Client: The target is a two-component regulator from Campylobacter.

Target sequence: MKKILLVSDDVEMQLNLNAALYRFNIRIVRFENLSELREDYYNGNRYIFYVIDVKTKDLANFESVKFLRDNGSLTPVMILVDKAIPALYKKIYYAKYDDFMVKPFLPEEFLFRVFRNCRILLGSKFELKNGAIYDKNSLTLHINGTSIMLGKKEGLFLEILAKNAPHVVTIQELEWSIYKDENVSSDRLRSLVRQLRAKLPFELIKTVRSIGYSLEE

Starting minibinder: MDEEELEEAMEMLKILQEAIKMARERMKKSKNPEEIKKLEKLIEELREMKKEIMEEAKENADDDDFERFLEFLDKLFRDDDEDDRRRR

Predicted structure:
Amino acid sequence: MKKILLVSDDVEMQLNLNAALYRFNIRIVRFENLSELREDYYNGNRYIFYVIDVKTKDLANFESVKFLRDNGSLTPVMILVDKAIPALYKKIYYAKYDDFMVKPFLPEEFLFRVFRNCRILLGSKFELKNGAIYDKNSLTLHINGTSIMLGKKEGLFLEILAKNAPHVVTIQELEWSIYKDENVSSDRLRSLVRQLRAKLPFELIKTVRSIGYSLEE
Amino acid sequence: MDEEELEEAMEMLKILQEAIKMARERMKKSKNPEEIKKLEKLIEELREMKKEIMEEAKENADDDDFERFLEFLDKLFRDDDEDDRRRR
Repeated sequence: MKKILLVSDDVEMQLNLNAALYRFNIRIVRFENLSELREDYYNGNRYIFYVIDVKTKDLANFESVKFLRDNGSLTPVMILVDKAIPALYKKIYYAKYDDFMVKPFLPEEFLFRVFRNCRILLGSKFELKNGAIYDKNSLTLHINGTSIMLGKKEGLFLEILAKNAPHVVTIQELEWSIYKDENVSSDRLRSLVRQLRAKLPFELIKTVRSIGYSLEE
Repeated sequence: MDEEELEEAMEMLKILQEAIKMARERMKKSKNPEEIKKLEKLIEELREMKKEIMEEAKENADDDDFERFLEFLDKLFRDDDEDDRRRR
């Protein structure tokens, strides 16, 4: 499940985007203002895309862009504006945003901006809990400046869980996806999970007894 | 291009095709000419992204991977195109 953070007081926008974009495994998380964004960011939550709703009469949310960049975020940021007017250009010109879009817009227009700006949607890197990043091209898990090399099947296991988070992936689906085998056998999968867990410095994999596995939050 | 890169390309093509389908569905229901114009532009942009990915895959895949890629494209797109033509 890929998460996008929307900073906006528009609950209807969040609901409409969620309804339209869930088929692409995209979820919109919404906070009203910078204060909530700041708290969420310091709690370690991360997203593939930030969308900042800036009203022409009230530019307070625009400070969210500066906050993200001052704190080292390289995640793409898109600004939503009510109206493209020259008075807004001076504030926007010096901000380090990546894109902007004028309201109103179609969900399809929003989706295209996600594809254009979000290399993670097309890329090889998966954000996990505690700031860990799995890079499937190098089979490397990056945690706190340390790199852990994974086996090919271990990496595929993590990728499958990451693509389906927060949902449980069944033993049968994992066996088919990893081993391409009609015979379902939990012994080799359990051994794979045991090997992967031994490499991890914290709980990352949740076992759901008799059903399958999911990512820990 | 290795097998994993080809699978990523195929997954991305599925996603882009689904996005084009979504845009077409809205365009069929729309009565707003400006909305239709926006959707036509978006569909063309999505098609360009698809084309770039397909050309990269064709240039870089080895013979075995290329055949697998062509089978994938056949499954993903052929039935829709043939159905549209025959139902005219």

Consultant: All structures and binding outcomes here come from computational prediction, not measurement.

Client: What does the binder swap p.Glu18Val do?

Consultant: It gives a far poorer predicted binder. Glu18, in the binder's first helix, lies against target Arg23 and Phe24 and forms a salt bridge with the arginine. Valine cannot pair charges, which may matter in this setting, but the candidate has no reliable pose to check. The starting design remains the reference.

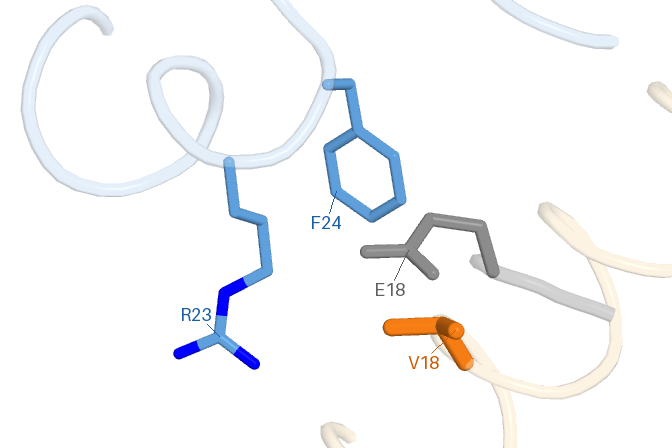
Position 18 in p.Glu18Val near target Arg23 and Phe24, with the old side chain gray, the new one orange and target residues blue. In every panel, a dashed line is a polar contact in that particular model; the discussion ignores those that don't recur across predictions.

Client: And p.Met12Phe + p.Glu18Leu + p.Glu45Trp?

Consultant: Predicted binding is greatly reduced, so the reference stays. Binder Met12 touches target Leu122, and Glu45, in the second helix, touches target Phe112. Bulky rings could crowd both sites while Leu18 gives up the salt bridge, but no dependable complex emerges to separate these effects.

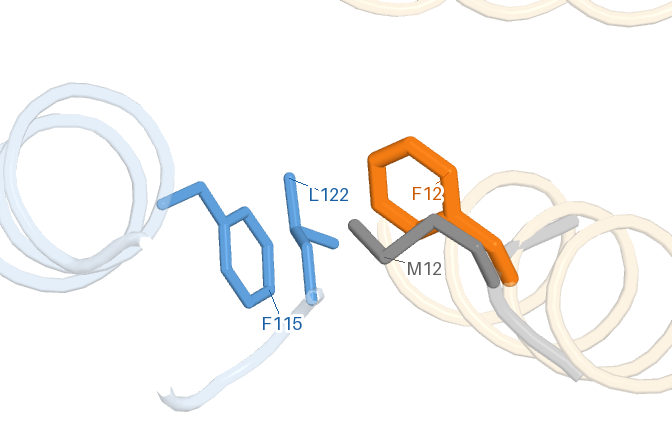
The p.Met12Phe swap, laid onto the earlier pose, with target Phe115 and Leu122.

Client: What about p.Ile15Asn + p.Glu35His + p.Leu46Thr?

Consultant: This is a better predicted binder and becomes the reference. Asn15 keeps isoleucine's contacts with target Phe24 and Phe115, and His35 still meets target Leu106. Thr46 only grazes target Phe112, whereas leucine rested on both Phe112 and Phe115. The binder shifts, bringing its Met12 onto Phe115. That reseating may help, though no single swap can be credited.

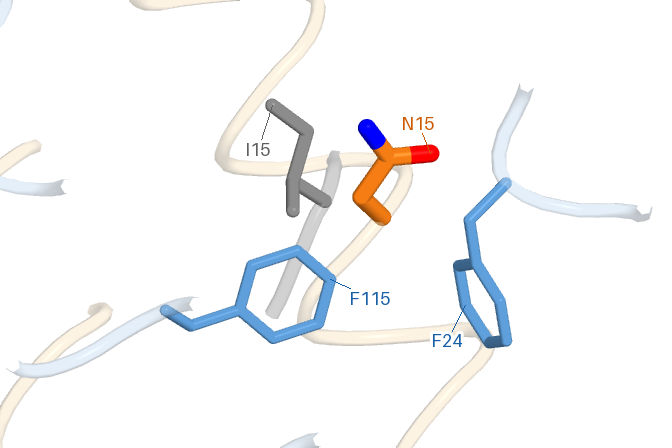
The p.Ile15Asn swap beside target Phe24 and Phe115.

Client: How does p.Leu39Phe + p.Glu56Gly fare?

Consultant: It is predicted to weaken binding sharply, and is dropped. Phe39 retains leucine's contacts with target Leu106 and Glu108, while Gly56 loses a faint touch on target Leu122. Binder Ala19 and Thr46 gain target Phe112, but Glu45 and Met49 lose it, and binder Arg26 leaves Leu106. The larger ring may disturb the fit, or glycine may loosen the second helix.

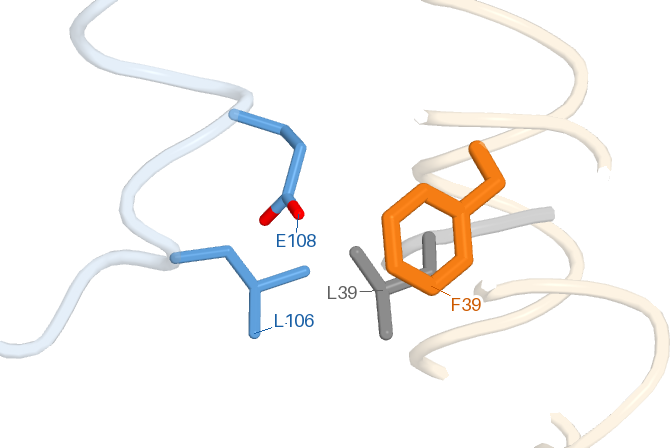
The p.Leu39Phe swap with target Leu106 and Glu108.

Client: What happens with p.Glu45Met?

Consultant: Predicted binding is improved, and Met45 joins the reference. Both side chains lie against target Phe112. Methionine's flexible, nonpolar chain probably suits that aromatic surface better than a charged carboxylate, which prefers water.

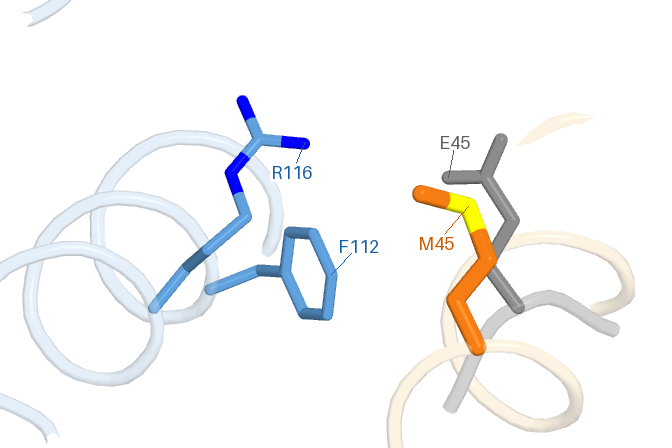
The p.Glu45Met swap near target Phe112 and Arg116.

Client: And p.Leu42Val + p.Met49Phe?

Consultant: The pair is predicted to be beneficial, and both are kept. Val42 holds target Glu108 and Glu109 but gives up Phe112. Phe49 also loses Phe112, retaining methionine's contacts with target Phe115, Arg116 and Arg119, plausible partners for an aromatic ring. Binder Glu52 gains a salt bridge to Arg116, while binder Lys38 trades its bridge to Glu109 for simple packing. Either swap could drive the gain.

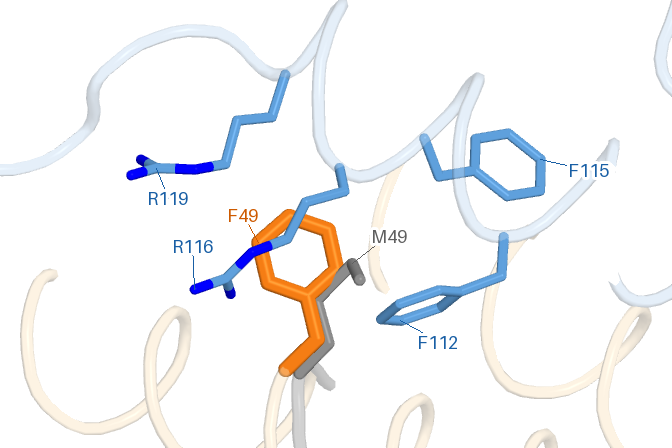
The p.Met49Phe swap among target Phe112, Phe115, Arg116 and Arg119.

Client: What does p.Lys21Arg + p.Leu39Ala give?

Consultant: A poorer predicted binder, which is set aside. Neither lysine nor arginine at binder position 21 engages the target consistently. Leu39 sits against target Leu106 and Glu108, whereas alanine scarcely reaches Leu106, so lost packing is the likelier cause.

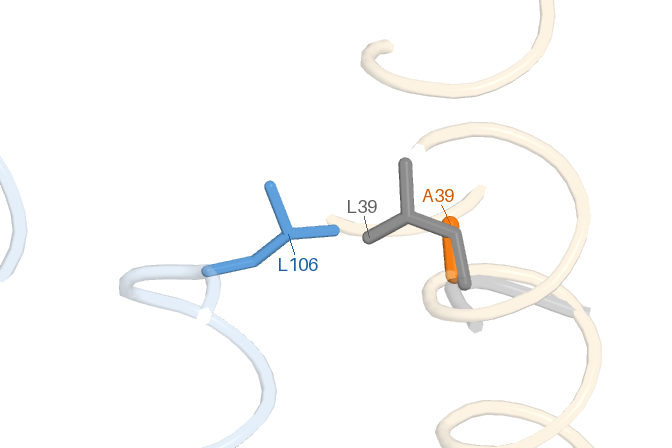
The p.Leu39Ala swap near target Leu106, with the old binder laid onto the new pose.

Client: How about p.Ala23Pro + p.Glu56Asn + p.Glu59Asp?

Consultant: Predicted binding is heavily reduced, with no trustworthy pose, and none is kept. In the reference, binder Ala23 touches target Glu108, Glu56 pairs with target Arg119 and touches Leu122, and Glu59 has no stable partner. Proline could disrupt the first helix, and asparagine cannot keep the salt bridge.

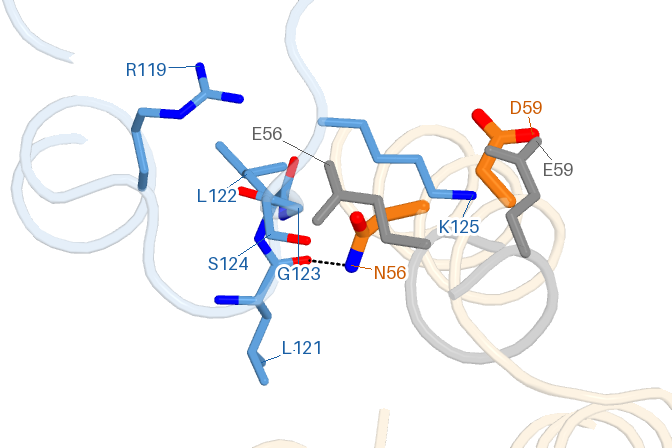
The p.Glu56Asn and p.Glu59Asp swaps with target Arg119, Leu121, Leu122, Gly123, Ser124 and Lys125.

Client: And p.Arg26Gly + p.Leu39Gln + p.Glu59Ser?

Consultant: These are predicted to be strongly deleterious, so the reference stands. Glycine removes binder Arg26's salt bridge to target Glu108, and glutamine puts a polar group where Leu39 meets target Leu106. Position 59 has no lasting contact to lose. The first two are plausible causes, but the candidate's placement is too uncertain to tell.

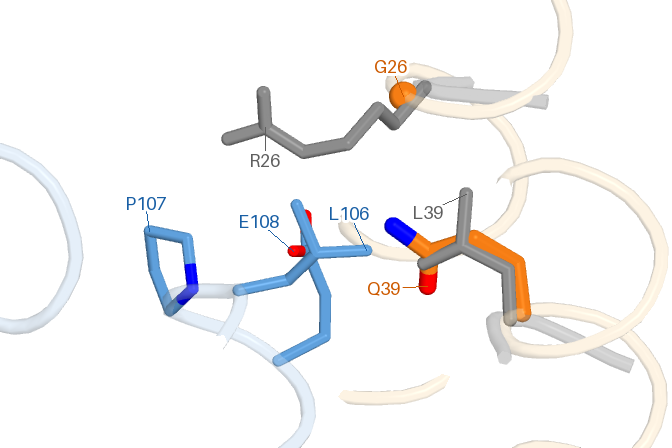
The p.Leu39Gln and p.Arg26Gly swaps, laid onto the earlier pose, with target Leu106, Pro107 and Glu108.

Client: What does p.Leu39Ala do alone?

Consultant: It is predicted to weaken binding, so leucine stays. Again the contact with target Glu108 disappears and Leu106 is only brushed. This swap suffices for a loss without p.Lys21Arg, presumably because a methyl group cannot fill leucine's space.

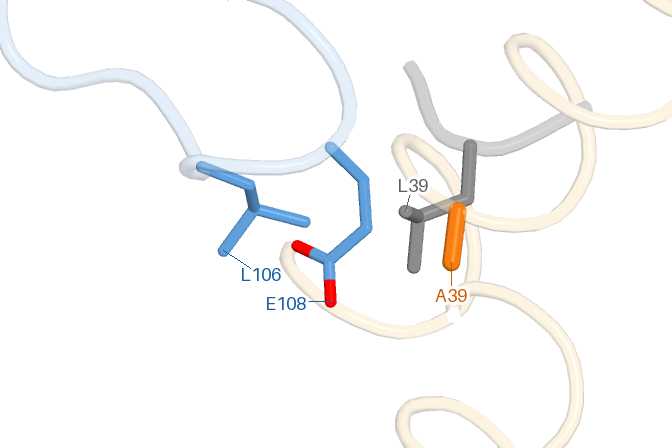
The p.Leu39Ala swap with target Leu106 and Glu108.

Client: What about p.Lys38Leu + p.Val42Ile?

Consultant: Predicted binding is reduced, and neither is adopted. Leu38 meets target Leu106 and Glu109 as lysine does, and Ile42 keeps valine's contacts with target Glu108 and Glu109. The contacts leave the loss unexplained, though removing a positive charge beside those glutamates could contribute.

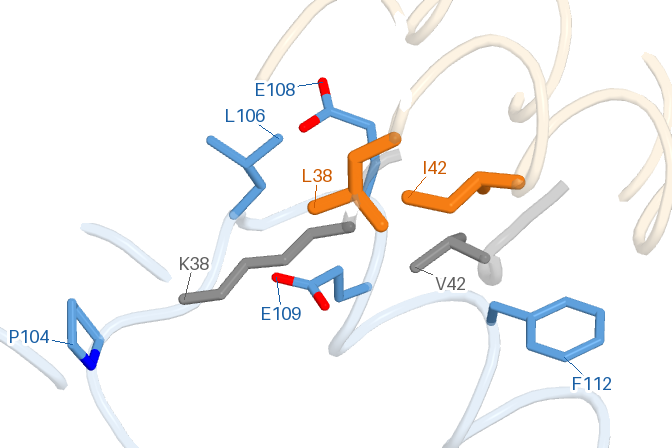
The p.Lys38Leu and p.Val42Ile swaps with target Pro104, Leu106, Glu108, Glu109 and Phe112.

Client: And p.Met12Asp + p.Leu16Val + p.Arg26Met?

Consultant: This candidate is a much poorer predicted binder, lacks a credible pose, and is discarded. Binder Met12 and Leu16 both cover target Phe115. Aspartate brings charge to that nonpolar patch, valine has less reach, and Met26 cannot form a salt bridge with target Glu108. Any of these could be responsible.

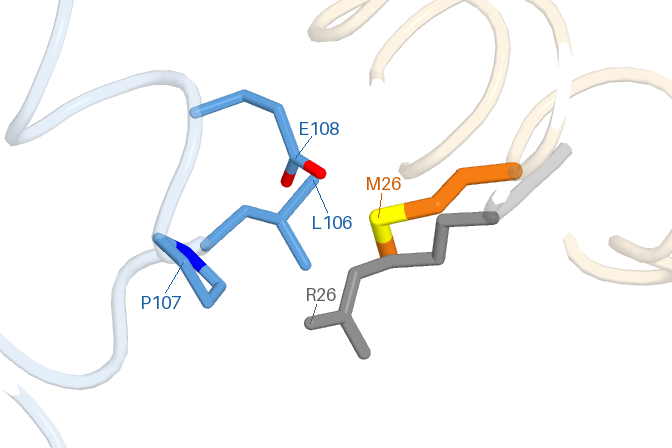
The p.Arg26Met swap near target Leu106, Pro107 and Glu108.

Client: How does p.Asp2Thr + p.Glu18Val + p.Ala19Val turn out?

Consultant: It is predicted to strengthen binding, and all three enter the reference. Binder position 2, in a loop, has no steady partner either way. Val18 loses the salt bridge but still lies against target Arg23 and Phe24. Position 19 moves from Phe24 to target Leu111 and Phe115, and binder Phe49 gains target Phe112. Fuller nonpolar packing may explain the gain, though no swap is isolated. Since p.Glu18Val alone fares badly in the starting design, its effect evidently depends on the surrounding sequence.

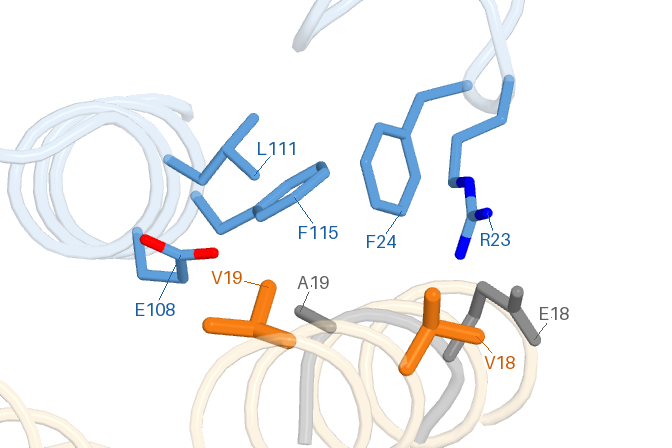
The p.Ala19Val and p.Glu18Val swaps with target Arg23, Phe24, Glu108, Leu111 and Phe115.

Client: What about p.Glu5Leu + p.Met22Gly?

Consultant: Predicted binding is drastically reduced, and the reference holds. Binder Glu5 touches target Leu122, while Met22 spans target Arg23, Phe24, Glu108 and Leu111. Glycine removes that whole side chain and favors helices less, making it the likelier cause, but without a convincing pose Leu5 cannot be cleared.

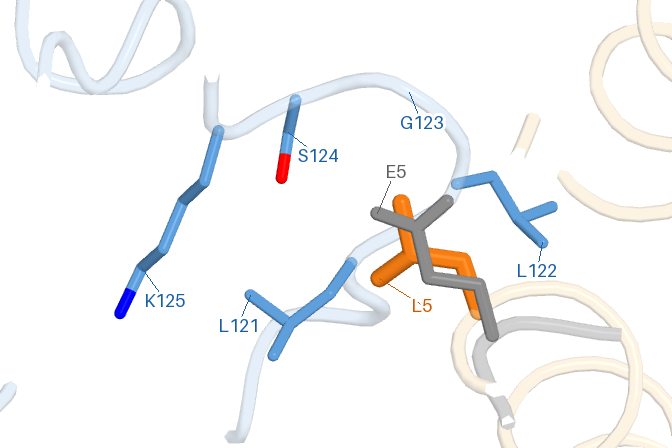
The p.Glu5Leu swap, laid onto the earlier pose, with target Leu121, Leu122, Gly123, Ser124 and Lys125.

Client: And p.Leu6Met?

Consultant: It is predicted to be roughly neutral and is not carried forward. Leu6 only skims target Leu122, and methionine makes no consistent contact. Binder Glu5 picks up target Gly123 and Glu8 picks up target Ile120, apparently to little net effect.

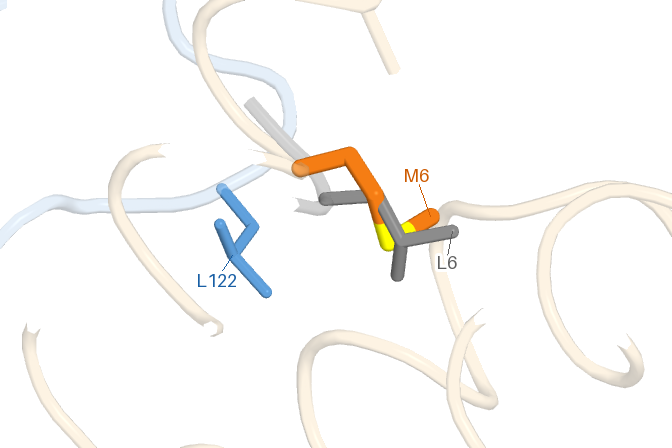
The p.Leu6Met swap near target Leu122.

Client: What does p.Glu5Asp + p.Leu16Gln + p.Asn60Asp do?

Consultant: It is predicted to weaken binding greatly, so it is dropped. Asp5 loses target Leu122, and Asp60 loses asparagine's light touch on Leu122 and Gly123. Gln16 only grazes target Phe112 and Phe115, where leucine rested on Phe115. The binder shifts, separating its Met12 from Phe115, Val19 from target Leu111 and Ala23 from target Glu108. A polar group at position 16 may unsettle this patch, though the swaps cannot be disentangled.

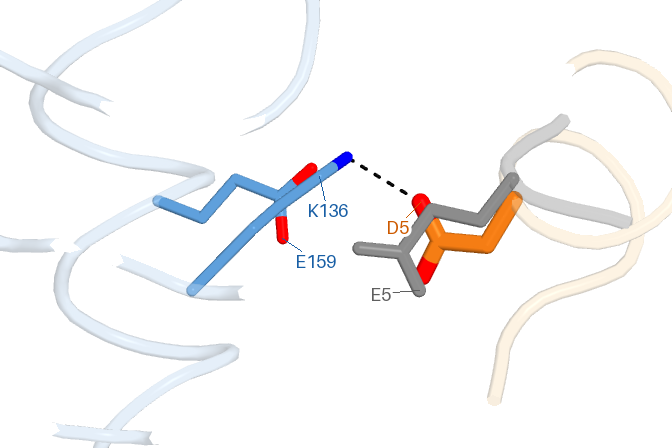
The p.Glu5Asp swap with target Lys136 and Glu159, with the old binder laid onto the new pose.

Client: Which design is best overall?

Consultant: The reference carrying p.Asp2Thr + p.Ile15Asn + p.Glu18Val + p.Ala19Val + p.Glu35His + p.Leu42Val + p.Glu45Met + p.Leu46Thr + p.Met49Phe. It is a far better predicted binder than the start, with a confidently modelled interface.

Final sequence: MTEEELEEAMEMLKNLQVVIKMARERMKKSKNPEHIKKLEKVIEMTREFKKEIMEEAKENADDDDFERFLEFLDKLFRDDDEDDRRRR

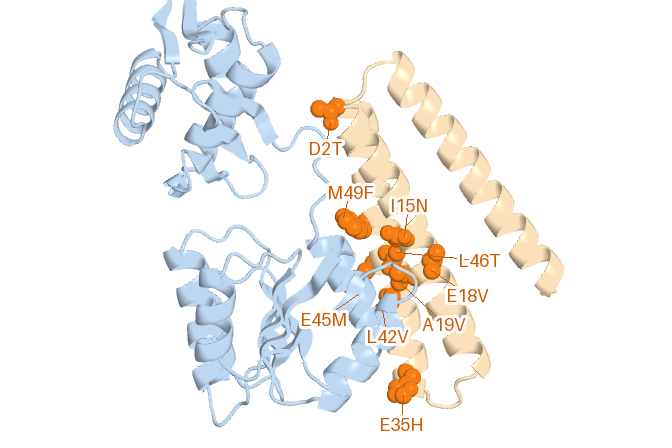
The whole final complex, with the target pale blue, the binder pale orange and side chains that differ from the start as orange spheres.

Client: So what does this target want from a binder?

Consultant: The predictions favor two helices covering its Phe24, Leu106, Leu111, Phe112 and Phe115 with mostly nonpolar side chains. On the binder's first helix, that means Met12, Leu16 and Val19 against Phe115, and a long Met22 reaching Phe24 and Leu111, with polar Asn15 tolerated. On the second, it means Leu39 against Leu106, Met45 against Phe112, and aromatic Phe49 across Phe112 and Phe115, alongside compact Val42 and Thr46. Positive binder residues Arg26 and Lys38 appear suited to target Glu108 and Glu109.

The clearest single-swap lessons are to prefer methionine to glutamate at 45 and to avoid shrinking Leu39 to alanine. Valine at 18 depends on context. Combined swaps argue, less directly, against polar replacements at 12 and 16, a bulky or polar residue at 39, losing the charge at 26 or 38, and glycine or proline within the helices.